Client: My target is a response regulatory domain-containing protein from the Microgenomates group, and my binder is a nanobody. How does the starting design sit?

Target: MKSILLVEDDLDIQTIYSQKLELEGYKVLLASDAHQGLSILKSDHQDLILLDIMLPGKINGFEFLEYIKKDEKLKNIPIIVLTNLDTEKESALRLGARDYLIKANTNLNEIVAKVKKYI

Nanobody: QVQLQESGGGLVQPGGSLRLSCTASESIDNFFFMGWYRQISGKERELVARIGSLGLYTDYSDSVKGRFTITRDNTKNTVYLQMNSLKRGDTAVYYCNASRIRNKKLDDIWGQGTQVTVSS

Structure prediction before any mutation:
Amino acid sequence: MKSILLVEDDLDIQTIYSQKLELEGYKVLLASDAHQGLSILKSDHQDLILLDIMLPGKINGFEFLEYIKKDEKLKNIPIIVLTNLDTEKESALRLGARDYLIKANTNLNEIVAKVKKYI
Amino acid sequence: QVQLQESGGGLVQPGGSLRLSCTASESIDNFFFMGWYRQISGKERELVARIGSLGLYTDYSDSVKGRFTITRDNTKNTVYLQMNSLKRGDTAVYYCNASRIRNKKLDDIWGQGTQVTVSS
């Protein structure tokens, strides 16, 4: 079973996305901020990360992305950015995100299709 | 009401250096981005450099890469722009910018600007 880390601070969105992905046969781990996401990655293997870069707290989503992509053990994990911040696509792709999706423009089946593309 | 106070602008010869400072009226620990934009006379305001909340992420315009360095000191609520090897084309008003999350959007806060003039 492939495991997905969803880093998303909105609990309703966490529920919607995790339920859909679990129905599609994925294990989903949830983090509400970057610190929780990094803690999970230290203890559990993840096959893909879904990341909202609009994260609260001291570690923003861009710093999370850069940290992962500079870590020799984590850098090969595909990261799909899934966010409503629509101005930062090129910056995220330069940092090594595999894809950049706007939540308001992306239905659940499209999210699943993108996940399947990379795992 | 976060306020940003810029300092360090002025007149400098080509090839010279300046350091800009921007101090916030409150803690910058949780600001999503802080950075510098500039407006060259007759042009749109453009990104110069920005830095993430921990300083792990930096982004520079191509025109300043290798010459300018952005840093932050959260204990002083300040970001710095070290500008080396200045060129006449770097002449502009430089604006400090901070972004934070409000109502699930990035909200921008701007300083009043400081003039940098590169001239012999």

Consultant: All structures and binding outcomes here are computed, and none is measured. Numbering is sequential along each chain, without an antibody scheme.

In CDR1, Phe32 and Phe33 rest against the target's helical Phe62, and Asp29 pairs with its Lys58. In CDR2, backbone groups hydrogen-bond to the target's Glu63, Tyr57 lies against its Phe62 and Leu95, and Arg50 and Asp59 form salt bridges with its Glu88 and Arg94. In CDR3, Ile101 and Leu106 cover the target's loop residue Met54, while Lys104 pairs with its Asp10.

Client: What happens with aspartate in place of Asn30, glutamate in place of Leu54 and tyrosine in place of Gly55?

Consultant: Predicted affinity decreases sharply, and no reliable complex emerges. Leu54 normally contacts the target's Ile59 and Glu63, so glutamate could bring like charges together. Asn30 and Gly55 only graze the target, though tyrosine adds considerable bulk.

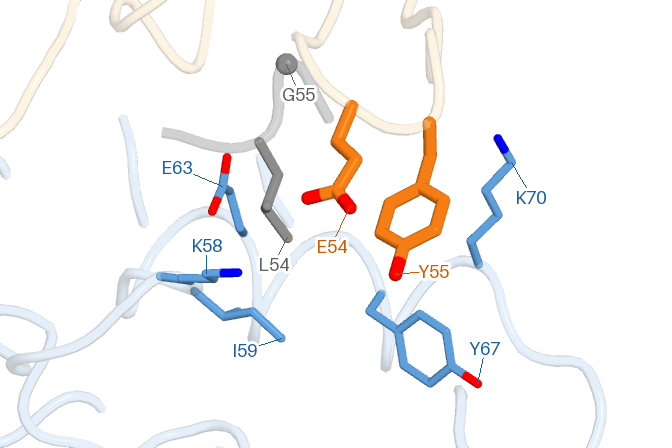
Glutamate in place of Leu54 and tyrosine in place of Gly55 near target Ile59 and Glu63, with old side chains gray, new ones orange and target residues blue. Throughout, dashed lines are the polar contacts of just the one model drawn; the description keeps to bonds found in a majority of the models.

Client: And threonine in place of both Leu54 and Gly55?

Consultant: Computed binding goes far down, with the placement uncertain. Two branched side chains may distort the CDR2 backbone that hydrogen-bonds to the target's Glu63.

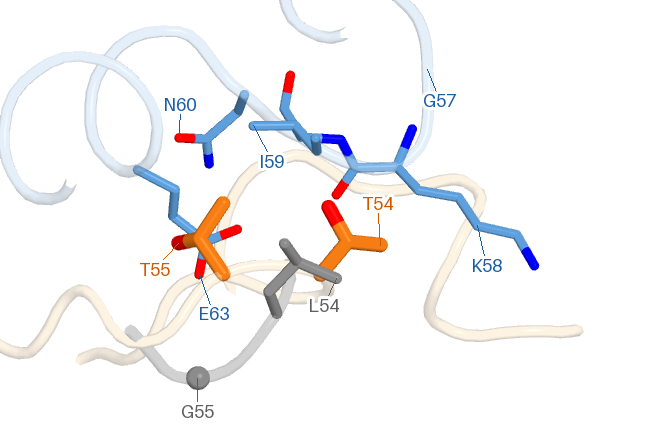
Threonine in place of Leu54 and Gly55, overlaid on the earlier pose near target Ile59 and Glu63.

Client: How about leucine in place of Phe33 and glutamine in place of Tyr57?

Consultant: That is expected to be a much weaker binder, without a dependable pose. Both original rings contact the target's Phe62, so removing them together probably leaves it poorly covered.

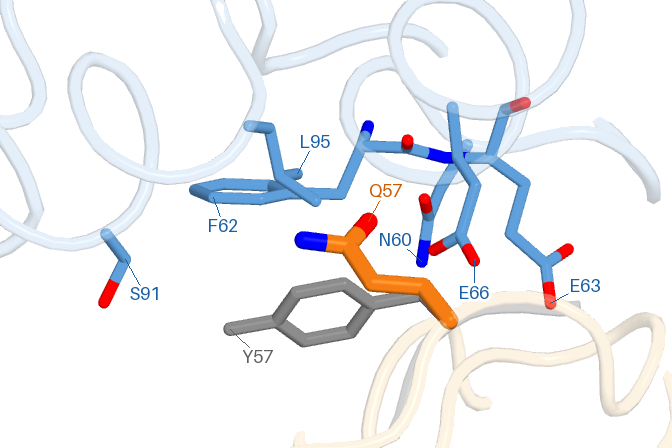
Glutamine in place of Tyr57, overlaid on the earlier pose near target Phe62 and Leu95.

Client: Suppose we put leucine in place of Phe32 and lysine in place of Gly52?

Consultant: Predicted affinity is far lower, and the fit is unresolved. Phe32 lies against the target's Ile53, Asn60 and Phe62, which leucine may cover less well. Gly52 skims the target's Asn60 and Glu63, where lysine may lack room.

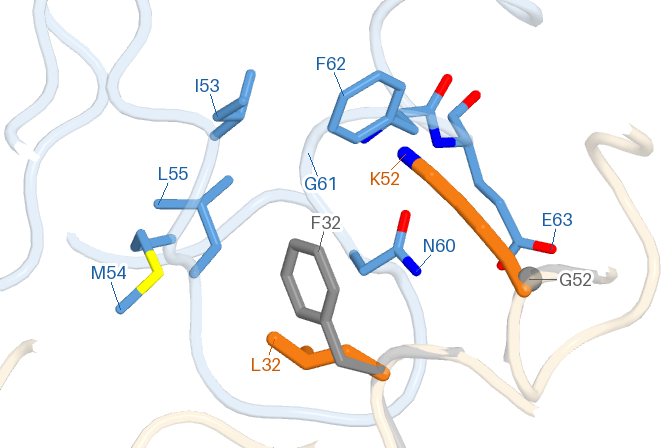
Leucine in place of Phe32 and lysine in place of Gly52, overlaid on the earlier pose near target Asn60 and Phe62.

Client: What about valine in place of Phe32 with asparagine in place of Arg50?

Consultant: It scores far below the working design in the predictions and has no settled position. Valine is much smaller than the ring, and short, neutral asparagine cannot reproduce Arg50's salt bridge to the target's Glu88. Either could matter.

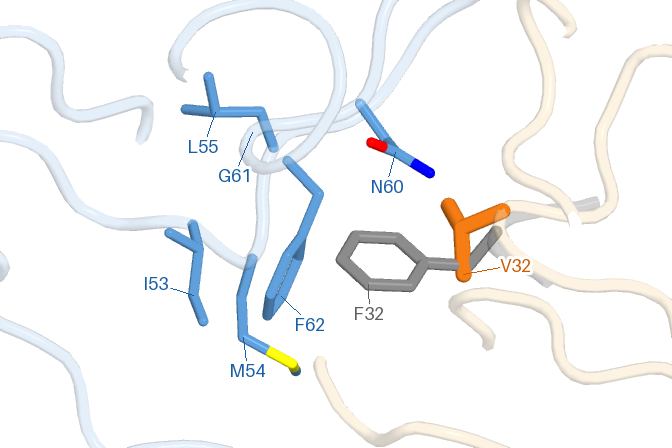
Valine in place of Phe32, overlaid on the earlier pose near target Ile53, Asn60 and Phe62.

Client: And glutamine in place of Arg50 with valine in place of Thr58?

Consultant: Computed binding goes down steeply, leaving the pose in doubt. Thr58 only brushes the target's Glu66, so I suspect the loss of Arg50, which bonds to its Glu88 and Ser91.

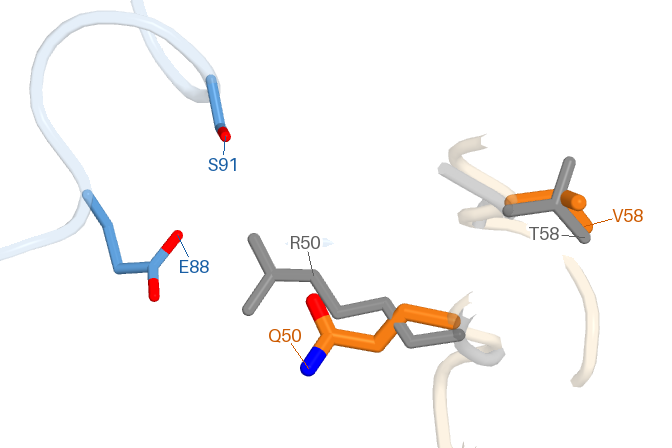
Glutamine in place of Arg50 and valine in place of Thr58, overlaid on the earlier pose with target Glu88 and Ser91.

Client: What does alanine in place of Gly52 do, with glycine in place of Asn103?

Consultant: Predicted affinity increases, so this becomes the working design. Ala52 nestles against the target's Glu63, which glycine hardly reached, although Ser53 loses its backbone hydrogen bond there. Binder position 103 has no lasting contact either way. The methyl group plausibly fills a small gap, but this round doesn't isolate it.

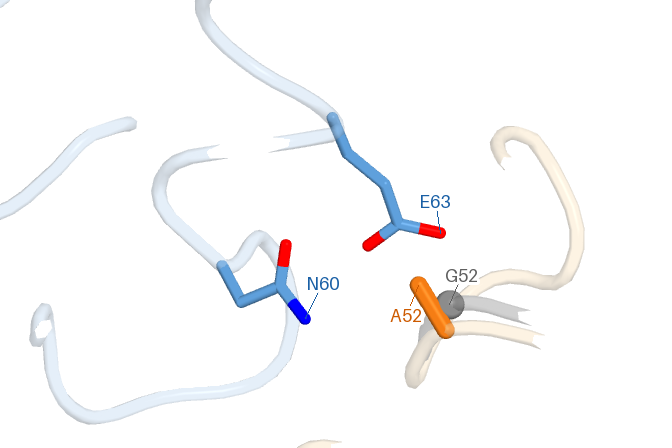
Alanine in place of Gly52 beside target Asn60 and Glu63.

Client: How does tyrosine in place of Leu54 fare, with histidine in place of Lys104?

Consultant: Predicted affinity is much lower, with no trustworthy complex. Leu54 now sits against the target's Lys58, Ile59 and Glu63, where a ring may be too large. Lys104 only grazes the target's Met54 in the working design, so its contacts explain little.

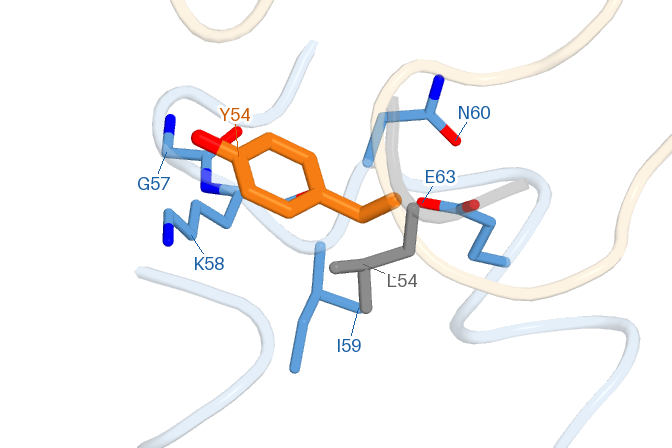
Tyrosine in place of Leu54, overlaid on the earlier pose near target Lys58, Ile59 and Glu63.

Client: And asparagine in place of Ser53 with alanine in place of Leu54?

Consultant: This is expected to be a stronger binder, and both mutations carry forward. Serine bonded to the target's Glu63 and Lys58 backbone, whereas asparagine bonds to the backbone of both Gly57 and Lys58. Ala54 gives up leucine's packing on the target's Ile59 and Glu63 but gains a backbone-to-backbone hydrogen bond with its Lys58. The smaller side chain may let the loops approach more closely.

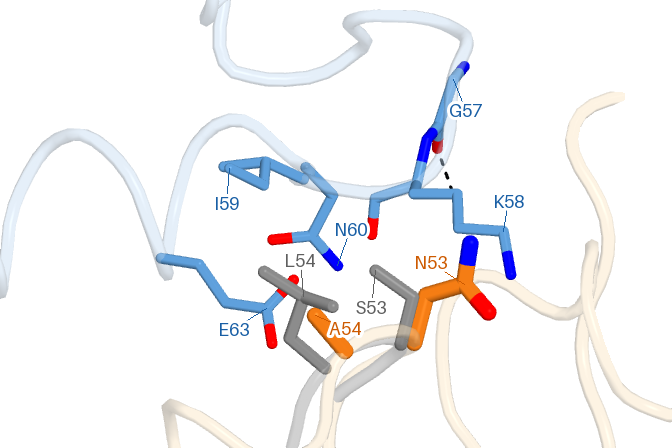
Asparagine in place of Ser53 and alanine in place of Leu54 beside target Gly57, Lys58 and Glu63.

Client: What about leucine in place of both Phe32 and Ile101?

Consultant: Computed binding goes down heavily, and the arrangement is unclear. Both original residues touch the target's Met54. Leucine keeps them hydrophobic, so shape may matter, particularly Phe32's flat ring.

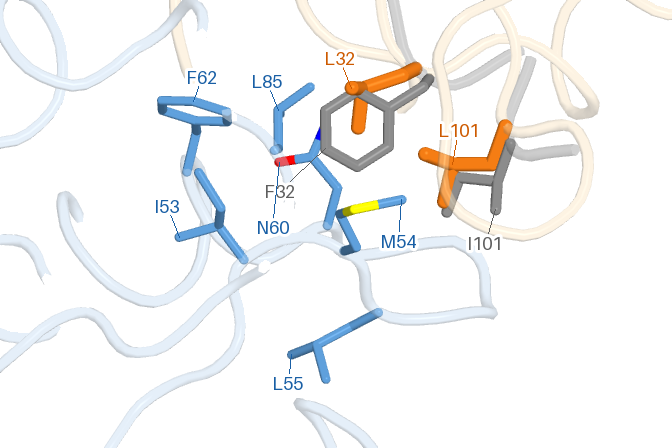
Leucine in place of Phe32 and Ile101 near target Ile53, Met54 and Phe62.

Client: Then isoleucine in place of Phe32 and tyrosine in place of Asn53?

Consultant: The prediction scores far below the working design, with no convincing fit. The ring against the target's Phe62 is gone again, and tyrosine probably cannot copy Asn53's hydrogen bonds to the target backbone.

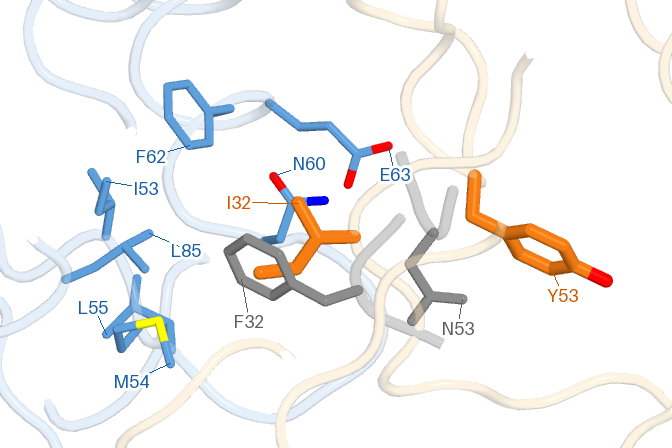
Isoleucine in place of Phe32 and tyrosine in place of Asn53 near target Asn60 and Phe62.

Client: How about serine in place of Arg50 and aspartate in place of Tyr57?

Consultant: Predicted affinity decreases greatly, and the pose is unreliable. Serine cannot form the salt bridge to the target's Glu88. Aspartate replaces a ring lying on the target's Phe62, Glu63 and Leu95 with a charge that Glu63 would probably repel.

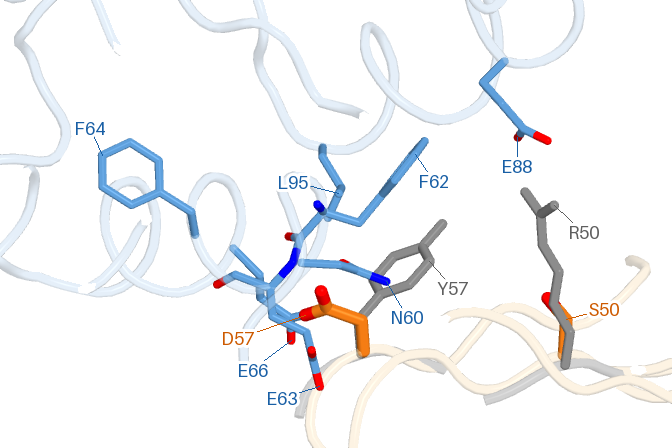
Aspartate in place of Tyr57 and serine in place of Arg50, overlaid on the earlier pose near target Phe62, Glu63 and Glu88.

Client: What follows from leucine in place of Phe31, valine in place of Arg100 and arginine in place of Ile101?

Consultant: Computed binding goes up, and all three join the working design. Isoleucine touched only the target's Met54. Arg101 lies along its Met54, Leu55 and Pro56, hydrogen-bonds to the Met54 backbone and forms a salt bridge with Asp9. Lys104 also reaches the target's Glu8, while Phe32 loses the target's Ile53 and Asn53 its bond to Gly57.

Binder positions 31 and 100 make no lasting contact before or after. Arginine is therefore the likeliest contributor, its long stem and charged tip suiting a hydrophobic loop beside an acid.

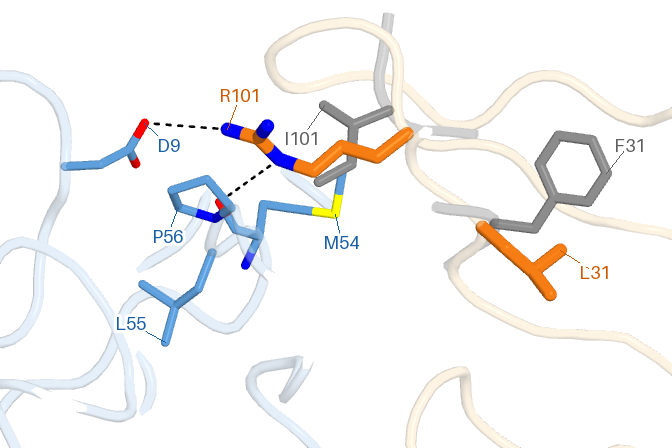
Arginine in place of Ile101 and leucine in place of Phe31, with target Asp9, Met54, Leu55 and Pro56.

Client: And isoleucine in place of Phe32, proline in place of Tyr57 and glutamine in place of Arg101?

Consultant: Expect a far weaker binder, whose position is undetermined. Two rings that contact the target's Phe62 disappear, along with the charge that pairs with its Asp9. Proline may also bend CDR2, and these effects can't be separated.

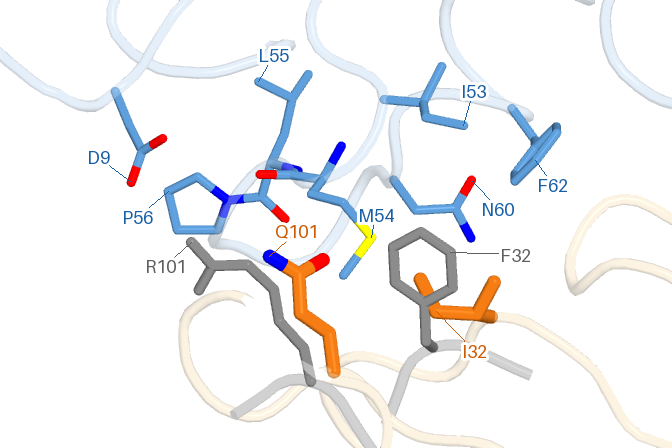
Glutamine in place of Arg101 and isoleucine in place of Phe32 near target Asp9, Met54 and Phe62.

Client: What about serine in place of Lys104 and arginine in place of Lys105?

Consultant: Predicted affinity is about the same, so the working design stays. Lys104 now forms salt bridges with the target's Glu8, Asp9 and Asp52, while serine merely brushes its Met54, Asn84 and Leu85. Binder position 105 grazes that methionine either way. Perhaps the bridges are offset by the cost of shedding water and by repulsion from the target's nearby Lys103.

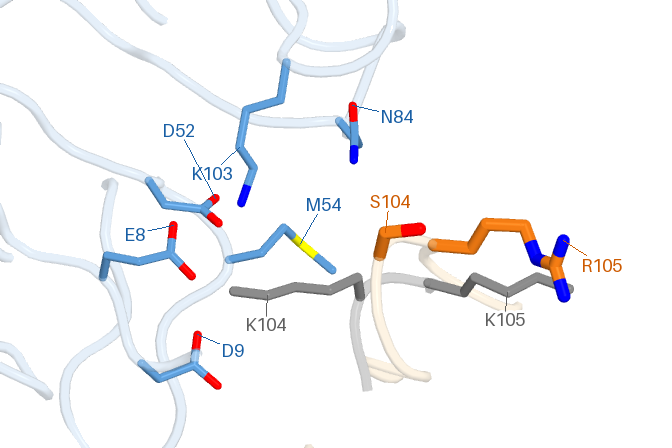
Serine in place of Lys104 and arginine in place of Lys105 near target Glu8, Asp9, Asp52 and Lys103.

Client: And serine in place of both Asp29 and Lys104?

Consultant: Computed binding is essentially unchanged, and neither mutation is kept. Asp29 no longer holds a steady contact, nor does its replacement. Ser104 again gives up the salt bridges, which suggests they add little overall.

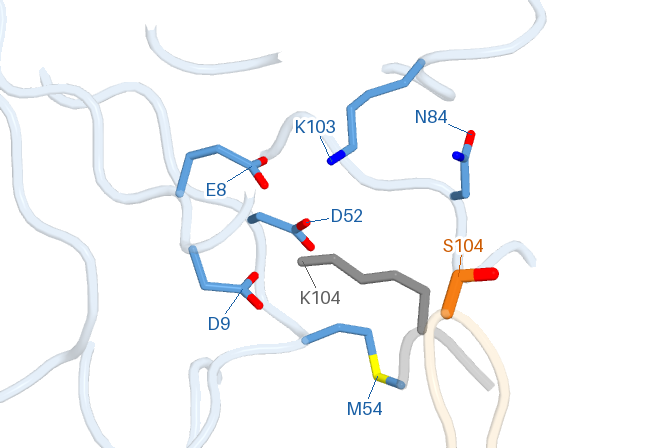
Serine in place of Lys104 near target Glu8, Asp9, Asp52 and Lys103.

Client: How about phenylalanine in place of Arg50, glutamine in place of Ala54 and phenylalanine in place of Lys104?

Consultant: Predicted affinity is far lower, with no credible placement. The bridge to the target's Glu88 is removed, glutamine may crowd its Lys58 and Ile59, and a hydrophobic ring seems ill suited to the acids around Lys104.

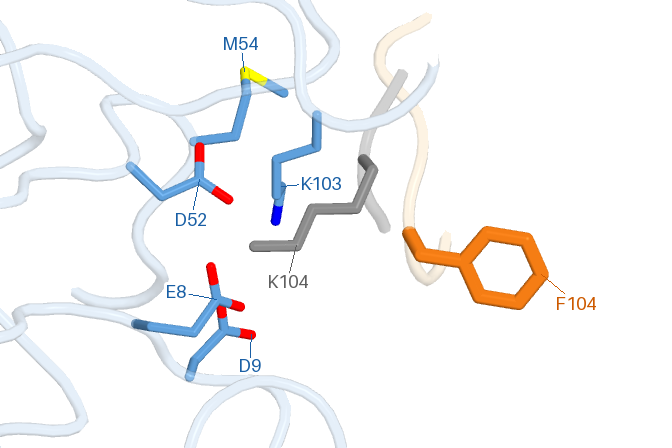
Phenylalanine in place of Lys104, overlaid on the earlier pose near target Glu8, Asp9 and Asp52.

Client: And leucine in place of Phe33, arginine in place of Asn53 and leucine in place of Ala54?

Consultant: Computed binding goes down, so the working design stands. Leu33 only skims the target's Phe62, where the ring sat snugly. Arg53 rests against the target's Lys58 but loses asparagine's hydrogen bond to that residue's backbone. Leu54 regains packing on the target's Glu63, apparently too little to compensate.

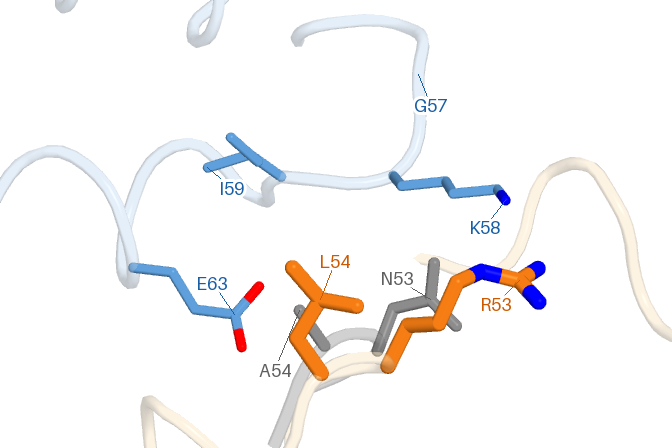
Leucine in place of Ala54 and arginine in place of Asn53 beside target Lys58, Ile59 and Glu63.

Client: Which design is best overall?

Consultant: The one carrying Leu31, Ala52, Asn53, Ala54, Val100, Arg101 and Gly103. Its predicted affinity is far higher than the starting design's, and its interface is modelled with confidence.

Its sequence is: QVQLQESGGGLVQPGGSLRLSCTASESIDNLFFMGWYRQISGKERELVARIANAGLYTDYSDSVKGRFTITRDNTKNTVYLQMNSLKRGDTAVYYCNASVRRGKKLDDIWGQGTQVTVSS

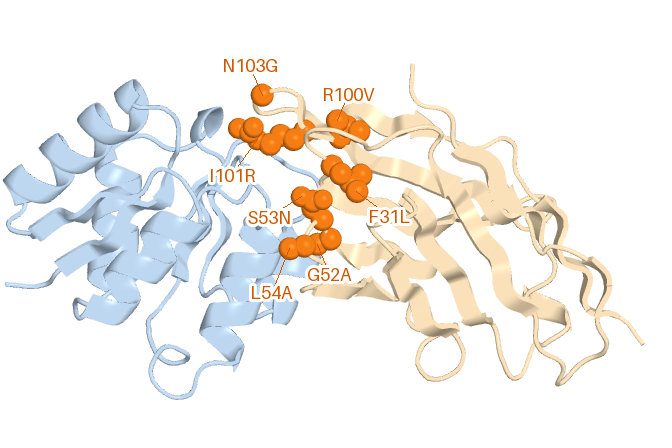
The final complex, with the target pale blue, the binder pale orange and side chains that differ from the start as orange spheres.

Client: What does this target want from a binder?

Consultant: The predictions favor aromatic rings at binder positions 32, 33 and 57 around the target's Phe62. In CDR2, they favor small side chains at 52, 54 and 55, with the backbone hydrogen-bonding to the target's Glu63, and asparagine at 53 bonding to its Lys58 backbone. They also favor arginines at 50 and 101, facing the target's Glu88 and Asp9. Asp59 and Leu106 keep their contacts but are untested, while Lys104 can give way to serine.

They disfavor losing those rings or arginines, adding bulk at 52 to 55, and placing acids near the target's Glu63. Because the mutations always come in groups, these preferences for individual positions remain inferences.